Interviewer: The target is an Hsp20/alpha crystallin family protein from Synechococcales: MLTLRSSSPFDLFDRIEQQLSQQLHSAERVPAAEVHETPEAYEVVLELPGVDKAAIEVKATERTLLISAERRSHRALPEPAAADAAPGEPTRETPVRSEKPRPPQQAPLLSEFRYGTWSRSFRFPVPIEREQLQAVYRDGLLTVTAPKANKVSSVTVKVEG

The starting antibody Fv has a heavy chain (HC) and a light chain (LC), each numbered sequentially: VH: QVQLVESGGGVVQPGRSLRLSCAASGFTFRSSHMHWVRQAPGKGLEWVAVIYIGGGGIYSVDSVKGRFTISRDNSKNTLFLQMNSLRAEDTAVYYCAKELESETDSAALDVWGQGTTVTVSS VL: QSVLTQPPSVSAAPGQKVTISCSGSSSNIGSNDMSWYQQLPGTAPKLLIYDNNKRPSGIPDRFSGSKSGTSTTLGITGLQTGDEADYYCGTYYYRTRGGVFGGGTKLTVL

Folding the sequences together gives this model.
């Protein structure tokens, strides 16, 4: 039996707006995401490839989740400026007017990755229990589980690390 | 102080386009969710669109979906509303509004511009 | 229909108290903190109440808000002729991920 989810008369425009939001996010450093909901929680899954787990920050308000992560090239290790064993005597080329750091030891022939700070926020219809957030980073995906707030409870927060 | 100034309103024929701008000052623009709200002559307030911080997305009311696009330029502290395929029912004063930064995130709008008028008539 | 419902008008004499109601559902008023806005004739709206019952700086304590179930109420005591305005309730609305307003209530001070 094929089961289809029922649609409102405005579902087409909702999908168009979602696609426009995604196009705008891809022009900035905004990770792609899925958001899932159960009766007890929201689960957000973000594509954050090549990120050190320690460089991921998860912040929250009562209904907003803000996630940021630093994506760095693993090849761009710091090297002392004086360690360049074969320095060219400079300036056969037009001088680059720049204060930028020394380039990597060998520039890539193709570079399509966008390094830097990647961030995304999510605003939920129901408040979340900020002290019970759980985050797992695996296979380049960050999964943040945000339990929905209840009106009467005290709970112990678990920290994953 | 905290200020929002709208511009770009005018009189246009149905089916045409118009782009509204909102210049923001006195607060950290990129850290605020920003909204457009309109008010047709003699009518109440109607929420139109929001753009969230941190790439959280853009959203709009059903009556303008596919026609209106909210955007922002954080480097210029400017909010925009691109309005395409304008209709007579889009005639209104358009307000730029800043969402109050609070832990409850209840879409309270604490700063409003004075509005810019859009009239769509033939 | 209307997500948030307000009476179209209310009136009272100077010095008296008036309340303005706003009715909704469990998915809006029942799930979200509420705001109230004052719009004086010919001006932009001004935030009067947020988080159900909190006042921004500069709003006198004769303005108050409350919420019970799927209803929220703005209370105004010591009415002044300068309180004559349109009043709107508003909140977050999950279907649009943005805001929603009631239809507005015109307060007349007689």
């Amino acid at each position: 039996m094929l089961t289809l989810r029922s649609s409102s008369p405005f579902d087409l425009f909702d999908r168009i707006e979602q696609q426009l939001s995604q196009q705008l996010h891809s022009a900035e450093r905004v990770p792609a995401a899925e958001v899932h909901e159960t009766p007890e929680a929201y689960e957000v899954v973000l594509e954050l490839p090549g990120v050190d787990k320690a460089a991921i920050e998860v912040k929250a308000t009562e209904r907003t989740l803000l996630i940021s992560a630093e994506r760095r090239s693993h090849r761009a290790l710091p090297e002392p400026a004086a360690a360049d064993a074969a320095p060219g005597e400079p300036t056969r080329e037009t001088p680059v007017r720049s204060e930028k750091p020394r380039p990597p030891q060998q520039a890539p022939l193709l570079s399509e990755f966008r390094y830097g700070t990647w961030s995304r926020s999510f605003r939920f219809p129901v408040p979340i229990e900020r002290e019970q957030l759980q985050a797992v980073y695996r296979d380049g995906l960050l999964t943040v589980t945000a339990p929905k707030a209840n009106k009467v409870s005290s709970v112990t927060v678990k920290v994953e690390g | 102080q905290v200020q929002l100034v709208e511009s770009g309103g005018g009189v246009v024929q149905p089916g045409r386009s118009l782009r509204l701008s909102c210049a923001a000052s006195g607060f950290t623009f990129r850290s605020s969710h920003m909204h457009w709200v309109r008010q047709a002559p003699g009518k109440g307030l109607e929420w139109v669109a929001v753009i969230y911080i941190g790439g959280g997305g853009i959203y709009s009311v059903d009556s303008v979906k596919g026609r209106f696009t909210i955007s922002r330029d954080n480097s210029k502290n400017t909010l925009f509303l691109q309005m395409n395929s304008l209709r007579a029912e889009d005639t209104a004063v358009y307000y730029c509004a800043k969402e109050l930064e609070s832990e409850t995130d209840s879409a309270a709008l604490d700063v409003w511009g004075q509005g810019t008028t859009v009239t769509v008539s033939s | 229909q209307s997500v948030l419902t307000q009476p179209p008008s209310v009136s009272a004499a100077p010095g008296q108290k008036v309340t303005i109601s706003c009715s909704g559902s469990s998915s809006n008023i029942g799930s979200n903190d509420m705001s109230w806005y004052q719009q004086l004739p010919g001006t932009a709206p001004k935030l009067l109440i947020y988080d159900n019952n909190k006042r921004p700086s500069g709003i006198p304590d004769r303005f108050s808000g409350s919420k019970s179930g799927t209803s929220t109420t703005l209370g105004i005591t010591g009415l002044q002729t300068g309180d004559e305005a349109d009043y709107y309730c508003g909140t977050y609305y999950y279907r649009t991920r943005g805001g929603v307003f009631g239809g507005g209530t015109k307060l007349t001070v007689l």

Where does it sit?

Designer: Against target strand residues S121 and R123 and the region from T61 to T64, with further contacts at P125, R130 and around E17. Residues without a chain label are the target's. Every structure here is computed, and every verdict on binding comes from a prediction rather than a measurement.

Interviewer: HC Y52 rests against R123, while HC Y59 only grazes E17. What does HC Y52L/Y59F do?

Designer: It is predicted to bind far better, and both edits carry forward. HC L52 still meets R123, and HC F59 has no steady contact. The pose shifts, adding hydrogen bonds from HC H33 to R123 and between the backbones of HC I53 and S121. The smaller leucine may let the loop settle against the strand, though this pair doesn't separate the edits.

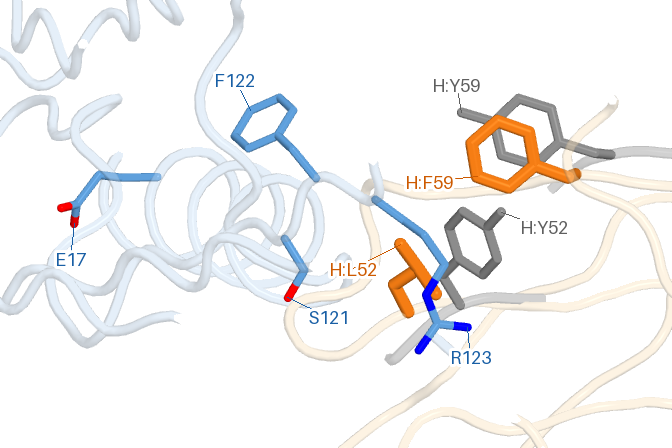
HC Y52L/Y59F near E17, S121 and R123, with old side chains gray, new ones orange and target residues blue. Here and below, any dashes link polar atoms that lie close in one sampled model; a bond that most other predictions lack is treated as absent in the text.

Interviewer: HC E103 forms a salt bridge with R130 and a backbone bond with E62; LC Y94 lies against R63 and R123. What about HC E103Y/LC Y94D?

Designer: Predicted binding is far worse, and no reliable pose emerges. Losing either the salt bridge or the aromatic packing could be responsible.

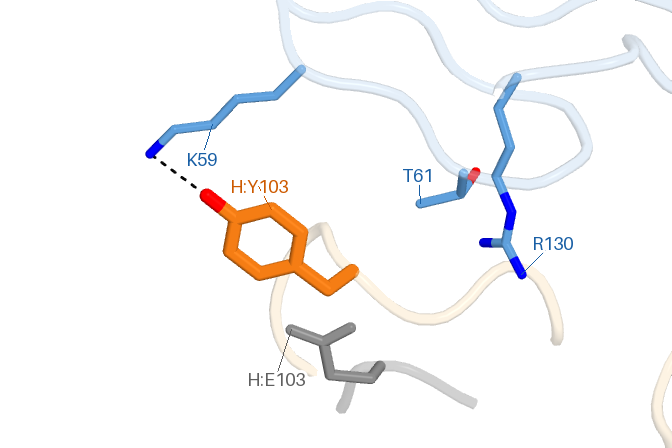
HC E103Y with K59, T61 and R130.

Interviewer: HC D105 hydrogen-bonds along T61 to T64 and pairs with R123. How does HC D105R fare?

Designer: It is predicted to bind far worse. The arginine pairs with E62 in a shifted pose. A long, positive side chain probably cannot replace a short acid that both accepts the loop's hydrogen bonds and balances R123.

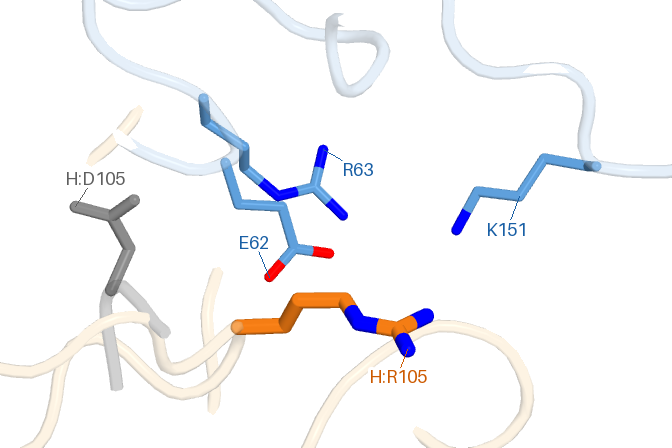
HC D105R near E62, R63 and K151, with the old binder overlaid on the new pose.

Interviewer: HC H33 hydrogen-bonds to R123. And HC H33L?

Designer: That design is predicted to bind worse. Leucine only brushes R123, and HC I53 leaves L66 as the pose moves. The missing polar group is a likely cause.

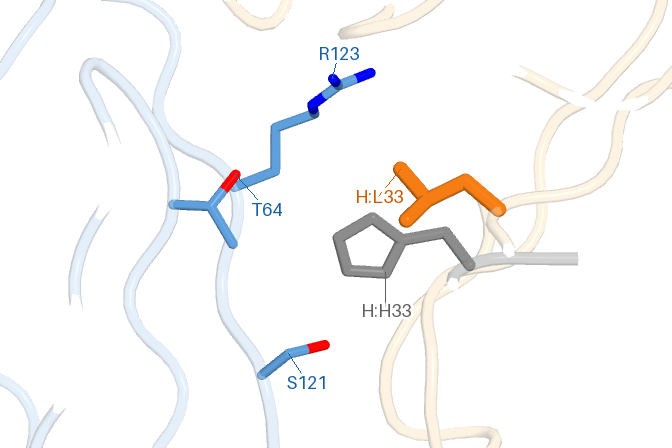
HC H33L with T64, S121 and R123.

Interviewer: HC G56 lightly touches V30 and R120, as LC Y92 does R123. What comes of HC G56E/LC Y92W?

Designer: Far worse predicted binding, with no dependable placement. Both edits add bulk, so crowding is plausible, but the contacts don't settle it.

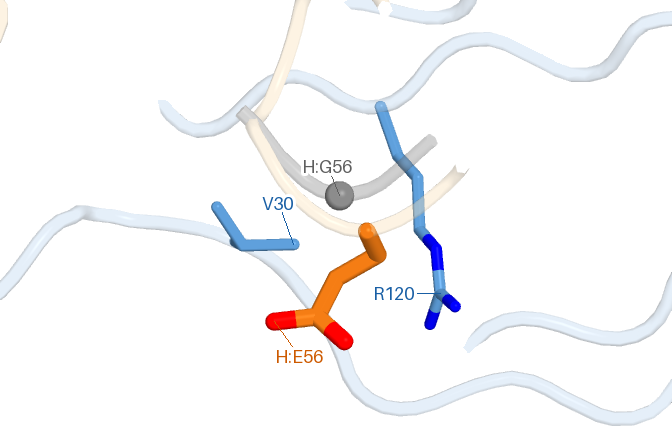
HC G56E beside V30 and R120.

Interviewer: What if HC D105Q puts an amide into that aspartate's network with T61 to T64 and R123?

Designer: It is predicted to bind far worse. Glutamine bonds to T64 and, through its backbone, E62, but loses the salt bridge and much of the network. Both charge and length seem to matter.

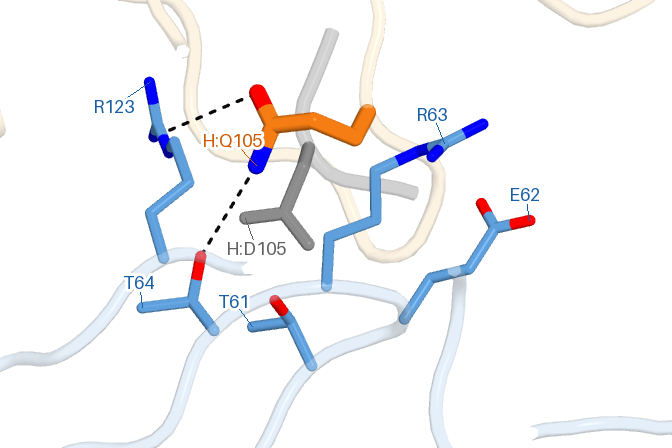
HC D105Q with T61 to T64 and R123.

Interviewer: LC N32 now has no steady contact, and LC Y94 leans on R63 and R123. How about LC N32D/Y94R?

Designer: This is predicted to bind better and becomes the best design so far. LC R94 lies against P125, while LC D32 has no lasting partner. In the shifted pose, HC F59 reaches R123 and the LC G30 backbone bonds to R63. The gain may come from that repositioning, and neither edit can be credited alone.

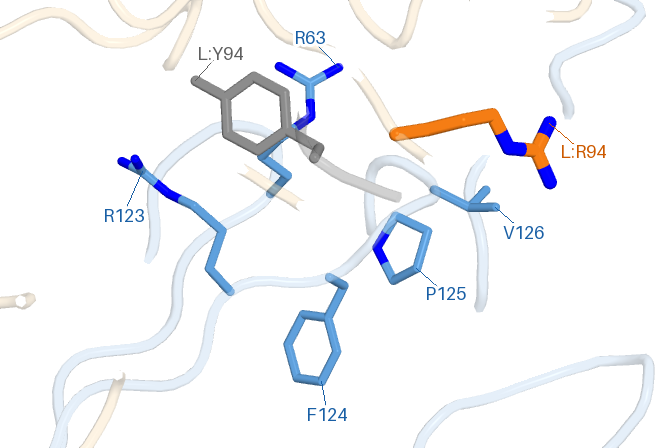
LC Y94R with R63, R123 and P125.

Interviewer: HC T104 skims E62 and R63, and HC S106 makes no stable contact. What does HC T104N/S106A give?

Designer: A design predicted to bind worse. The pose moves, the HC N104 backbone bonds to R63, and HC A106 grazes that residue. These contacts don't explain the decline.

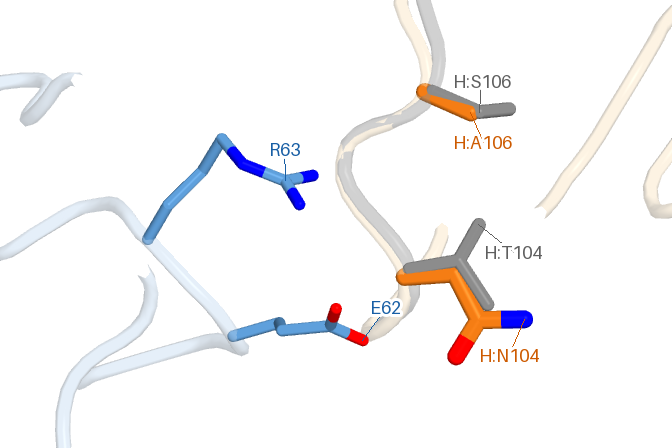
HC T104N/S106A beside E62 and R63.

Interviewer: HC D105 retains its network, and LC Y92 now rests on R63 and R123 and bonds to the F124 backbone. What about HC D105K/LC Y92H?

Designer: The pair is predicted to bind far worse, and its pose is uncertain. Lysine beside R123 probably brings repulsion, although the lost tyrosine may also contribute.

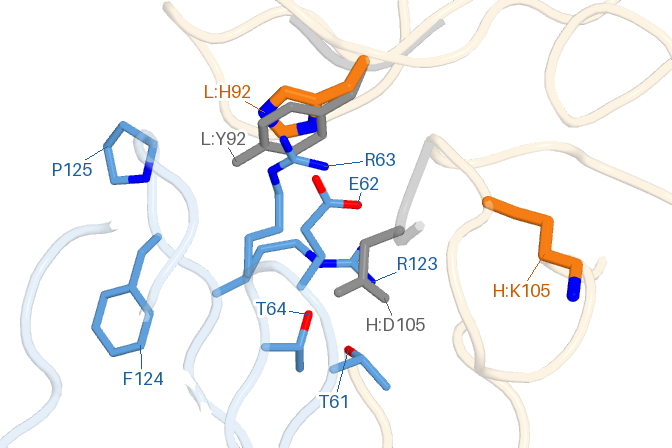
HC D105K/LC Y92H overlaid on the earlier pose, with T61 to T64, R123 and F124.

Interviewer: LC S31E/Y92Q changes that same tyrosine and a serine that just reaches R63. The result?

Designer: Binding is predicted to be far worse. LC E31 finds no steady partner, LC Q92 scarcely meets the two arginines, and the LC G30 bond to R63 disappears. Losing the ring may matter, but the edits aren't separated.

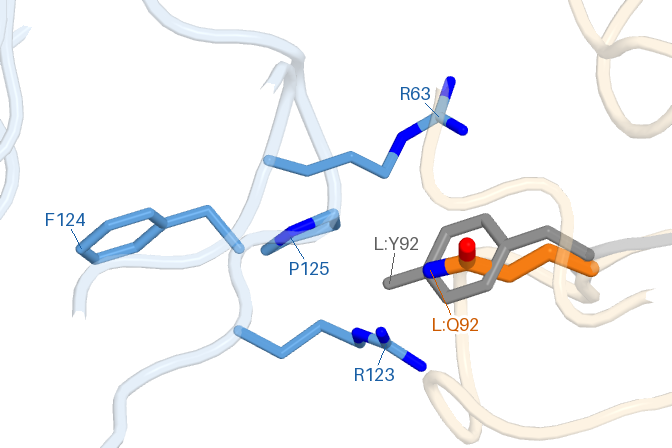
LC Y92Q with R63, R123, F124 and P125.

Interviewer: HC I53 sits against L66 with its backbone bonded to S121; HC I58 has no consistent contact. How does HC I53E/I58T do?

Designer: It is predicted to bind far worse. HC E53 only grazes S121, HC T58 has no steady partner, and the shifted pose costs HC D105 its salt bridge. A charge probably suits the hydrophobic L66 poorly, though either edit could contribute.

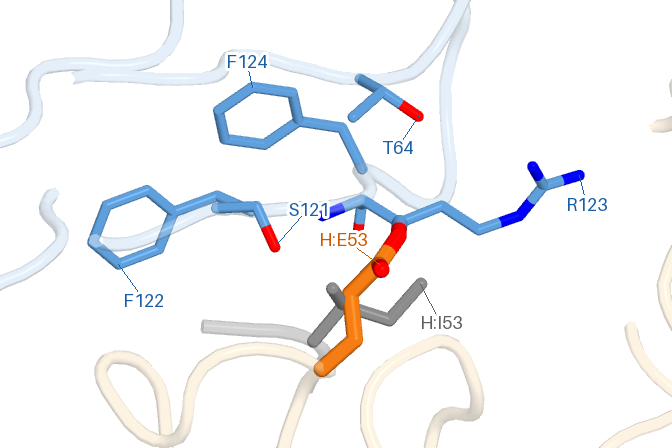
HC I53E near T64, S121 and R123, with the old binder overlaid on the new pose.

Interviewer: LC R97 bonds to the R123 backbone and lies along F124 and P125. What happens with LC R97W?

Designer: The prediction is far worse binding. Tryptophan touches all three residues but loses the hydrogen bond, and HC F59 comes off R123. Packing alone apparently cannot replace what arginine supplies.

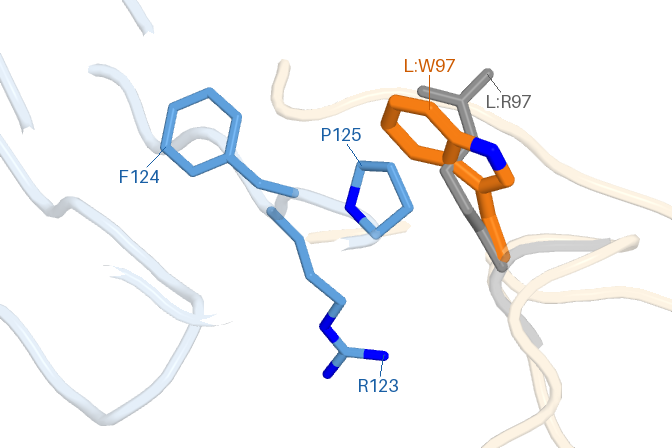
LC R97W near R123, F124 and P125, with the old binder overlaid on the new pose.

Interviewer: HC F59 rests on R123. What about HC F59Y, restoring the starting residue?

Designer: It is predicted to bind better, making it the best design so far. Tyrosine keeps the packing and adds a hydrogen bond to the R123 backbone, while HC D105 also settles against R123. The hydroxyl likely accounts for the gain.

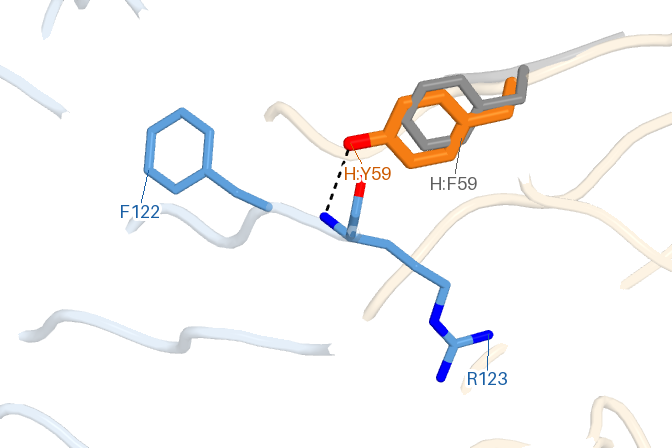
HC F59Y beside F122 and R123.

Interviewer: HC G55 bonds to S121 through its backbone. And HC G55H?

Designer: That one is predicted to bind worse. Histidine meets V30, but the S121 bonds go, as do those from HC G54 to S119 and R120. Glycine probably permits the shape this loop needs to follow the strand.

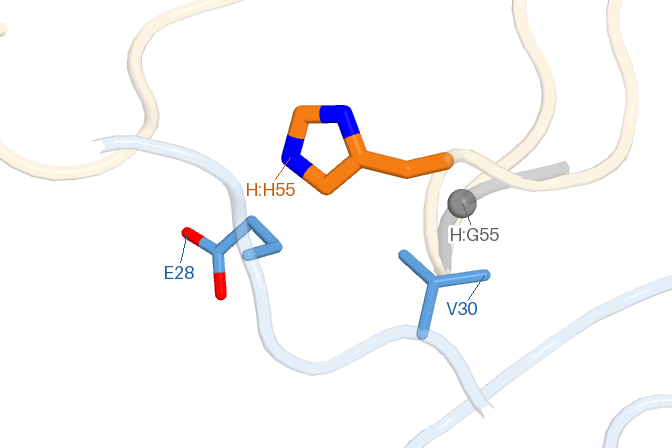
HC G55H with E28 and V30.

Interviewer: HC G54 makes those backbone bonds to S119 and R120, and HC E103 pairs with R130. How does HC G54K/E103K compare?

Designer: Predicted binding is worse. In a shifted pose, HC K54 lies against L66, S119 and R120 and takes over a backbone bond to S121. HC K103 keeps its E62 backbone bond but loses the salt bridge. Either the rearranged loop or the reversed charge could be the cost.

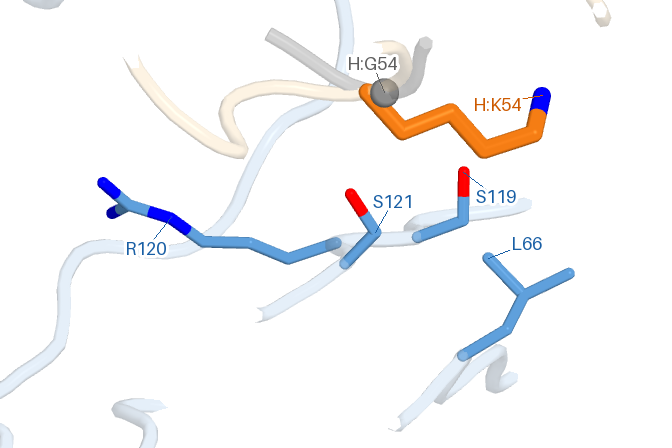
HC G54K near L66 and S119 to S121, with the old binder overlaid on the new pose.

Interviewer: LC Y92 touches R63, R123 and P125 and bonds to the F124 backbone. What does LC Y92L do?

Designer: It is predicted to bind far worse. Leucine makes no steady contact, and HC D105 loses its bond to E62. This single edit suggests that tyrosine's reach, ring and hydroxyl together suit the position.

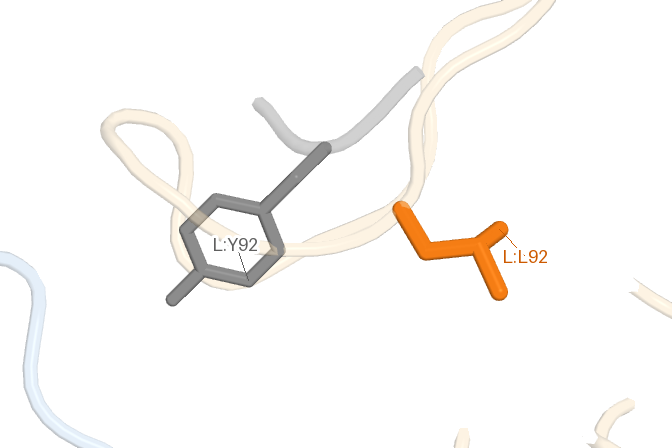
LC Y92L, with the old binder overlaid on the new pose and no target residue close enough to draw.

Interviewer: HC E99 forms a salt bridge with R123, while LC R97 bonds to the R123 backbone and rests on F124 and P125. What about HC E99Q/LC R97D?

Designer: That design is predicted to bind far worse and cannot be placed reliably. Glutamine lacks the charge for the salt bridge, and aspartate cannot donate arginine's hydrogen bond. Either loss could explain the decline.

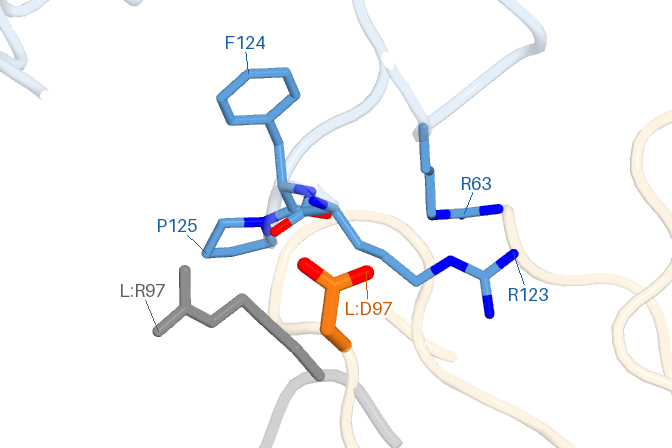
LC R97D overlaid on the earlier pose, with R63, R123, F124 and P125.

Interviewer: Which design comes out best overall?

Designer: The one carrying HC Y52L and LC N32D/Y94R, with HC Y59 restored. It is predicted to bind far better than the start, with a confidently modelled interface: VH: QVQLVESGGGVVQPGRSLRLSCAASGFTFRSSHMHWVRQAPGKGLEWVAVILIGGGGIYSVDSVKGRFTISRDNSKNTLFLQMNSLRAEDTAVYYCAKELESETDSAALDVWGQGTTVTVSS VL: QSVLTQPPSVSAAPGQKVTISCSGSSSNIGSDDMSWYQQLPGTAPKLLIYDNNKRPSGIPDRFSGSKSGTSTTLGITGLQTGDEADYYCGTYYRRTRGGVFGGGTKLTVL

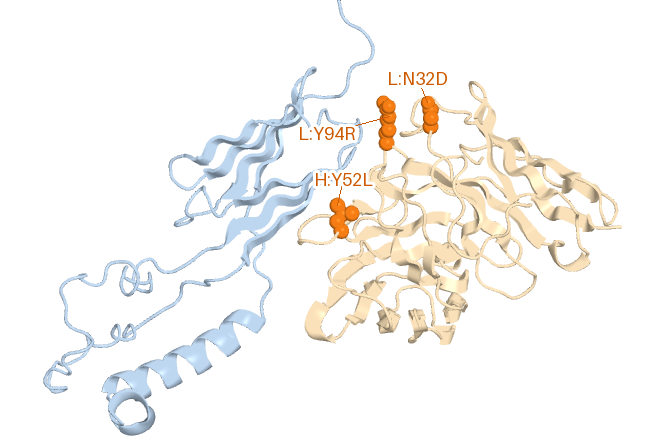
The final complex, target pale blue and binder pale orange, with side chains that differ from the start as orange spheres.

Interviewer: So what does this target want from a binder?

Designer: The predictions favor acids facing its arginines. The clearest case is HC D105, short enough to bond along T61 to T64 while pairing with R123. HC E99 and HC E103 add salt bridges to R123 and R130, though neither is changed alone.

Around R123 to P125, they favor side chains that both pack and hydrogen-bond to the target backbone: HC Y59, LC Y92 and LC R97. Along the strands, they favor hydrophobic HC L52 and HC I53, followed by glycines whose backbones meet S119 to S121.

They weigh against lengthening HC D105 or removing its negative charge, adding bulk to the glycine loop, and trading hydrogen-bonding side chains, including HC H33, for ones that only pack.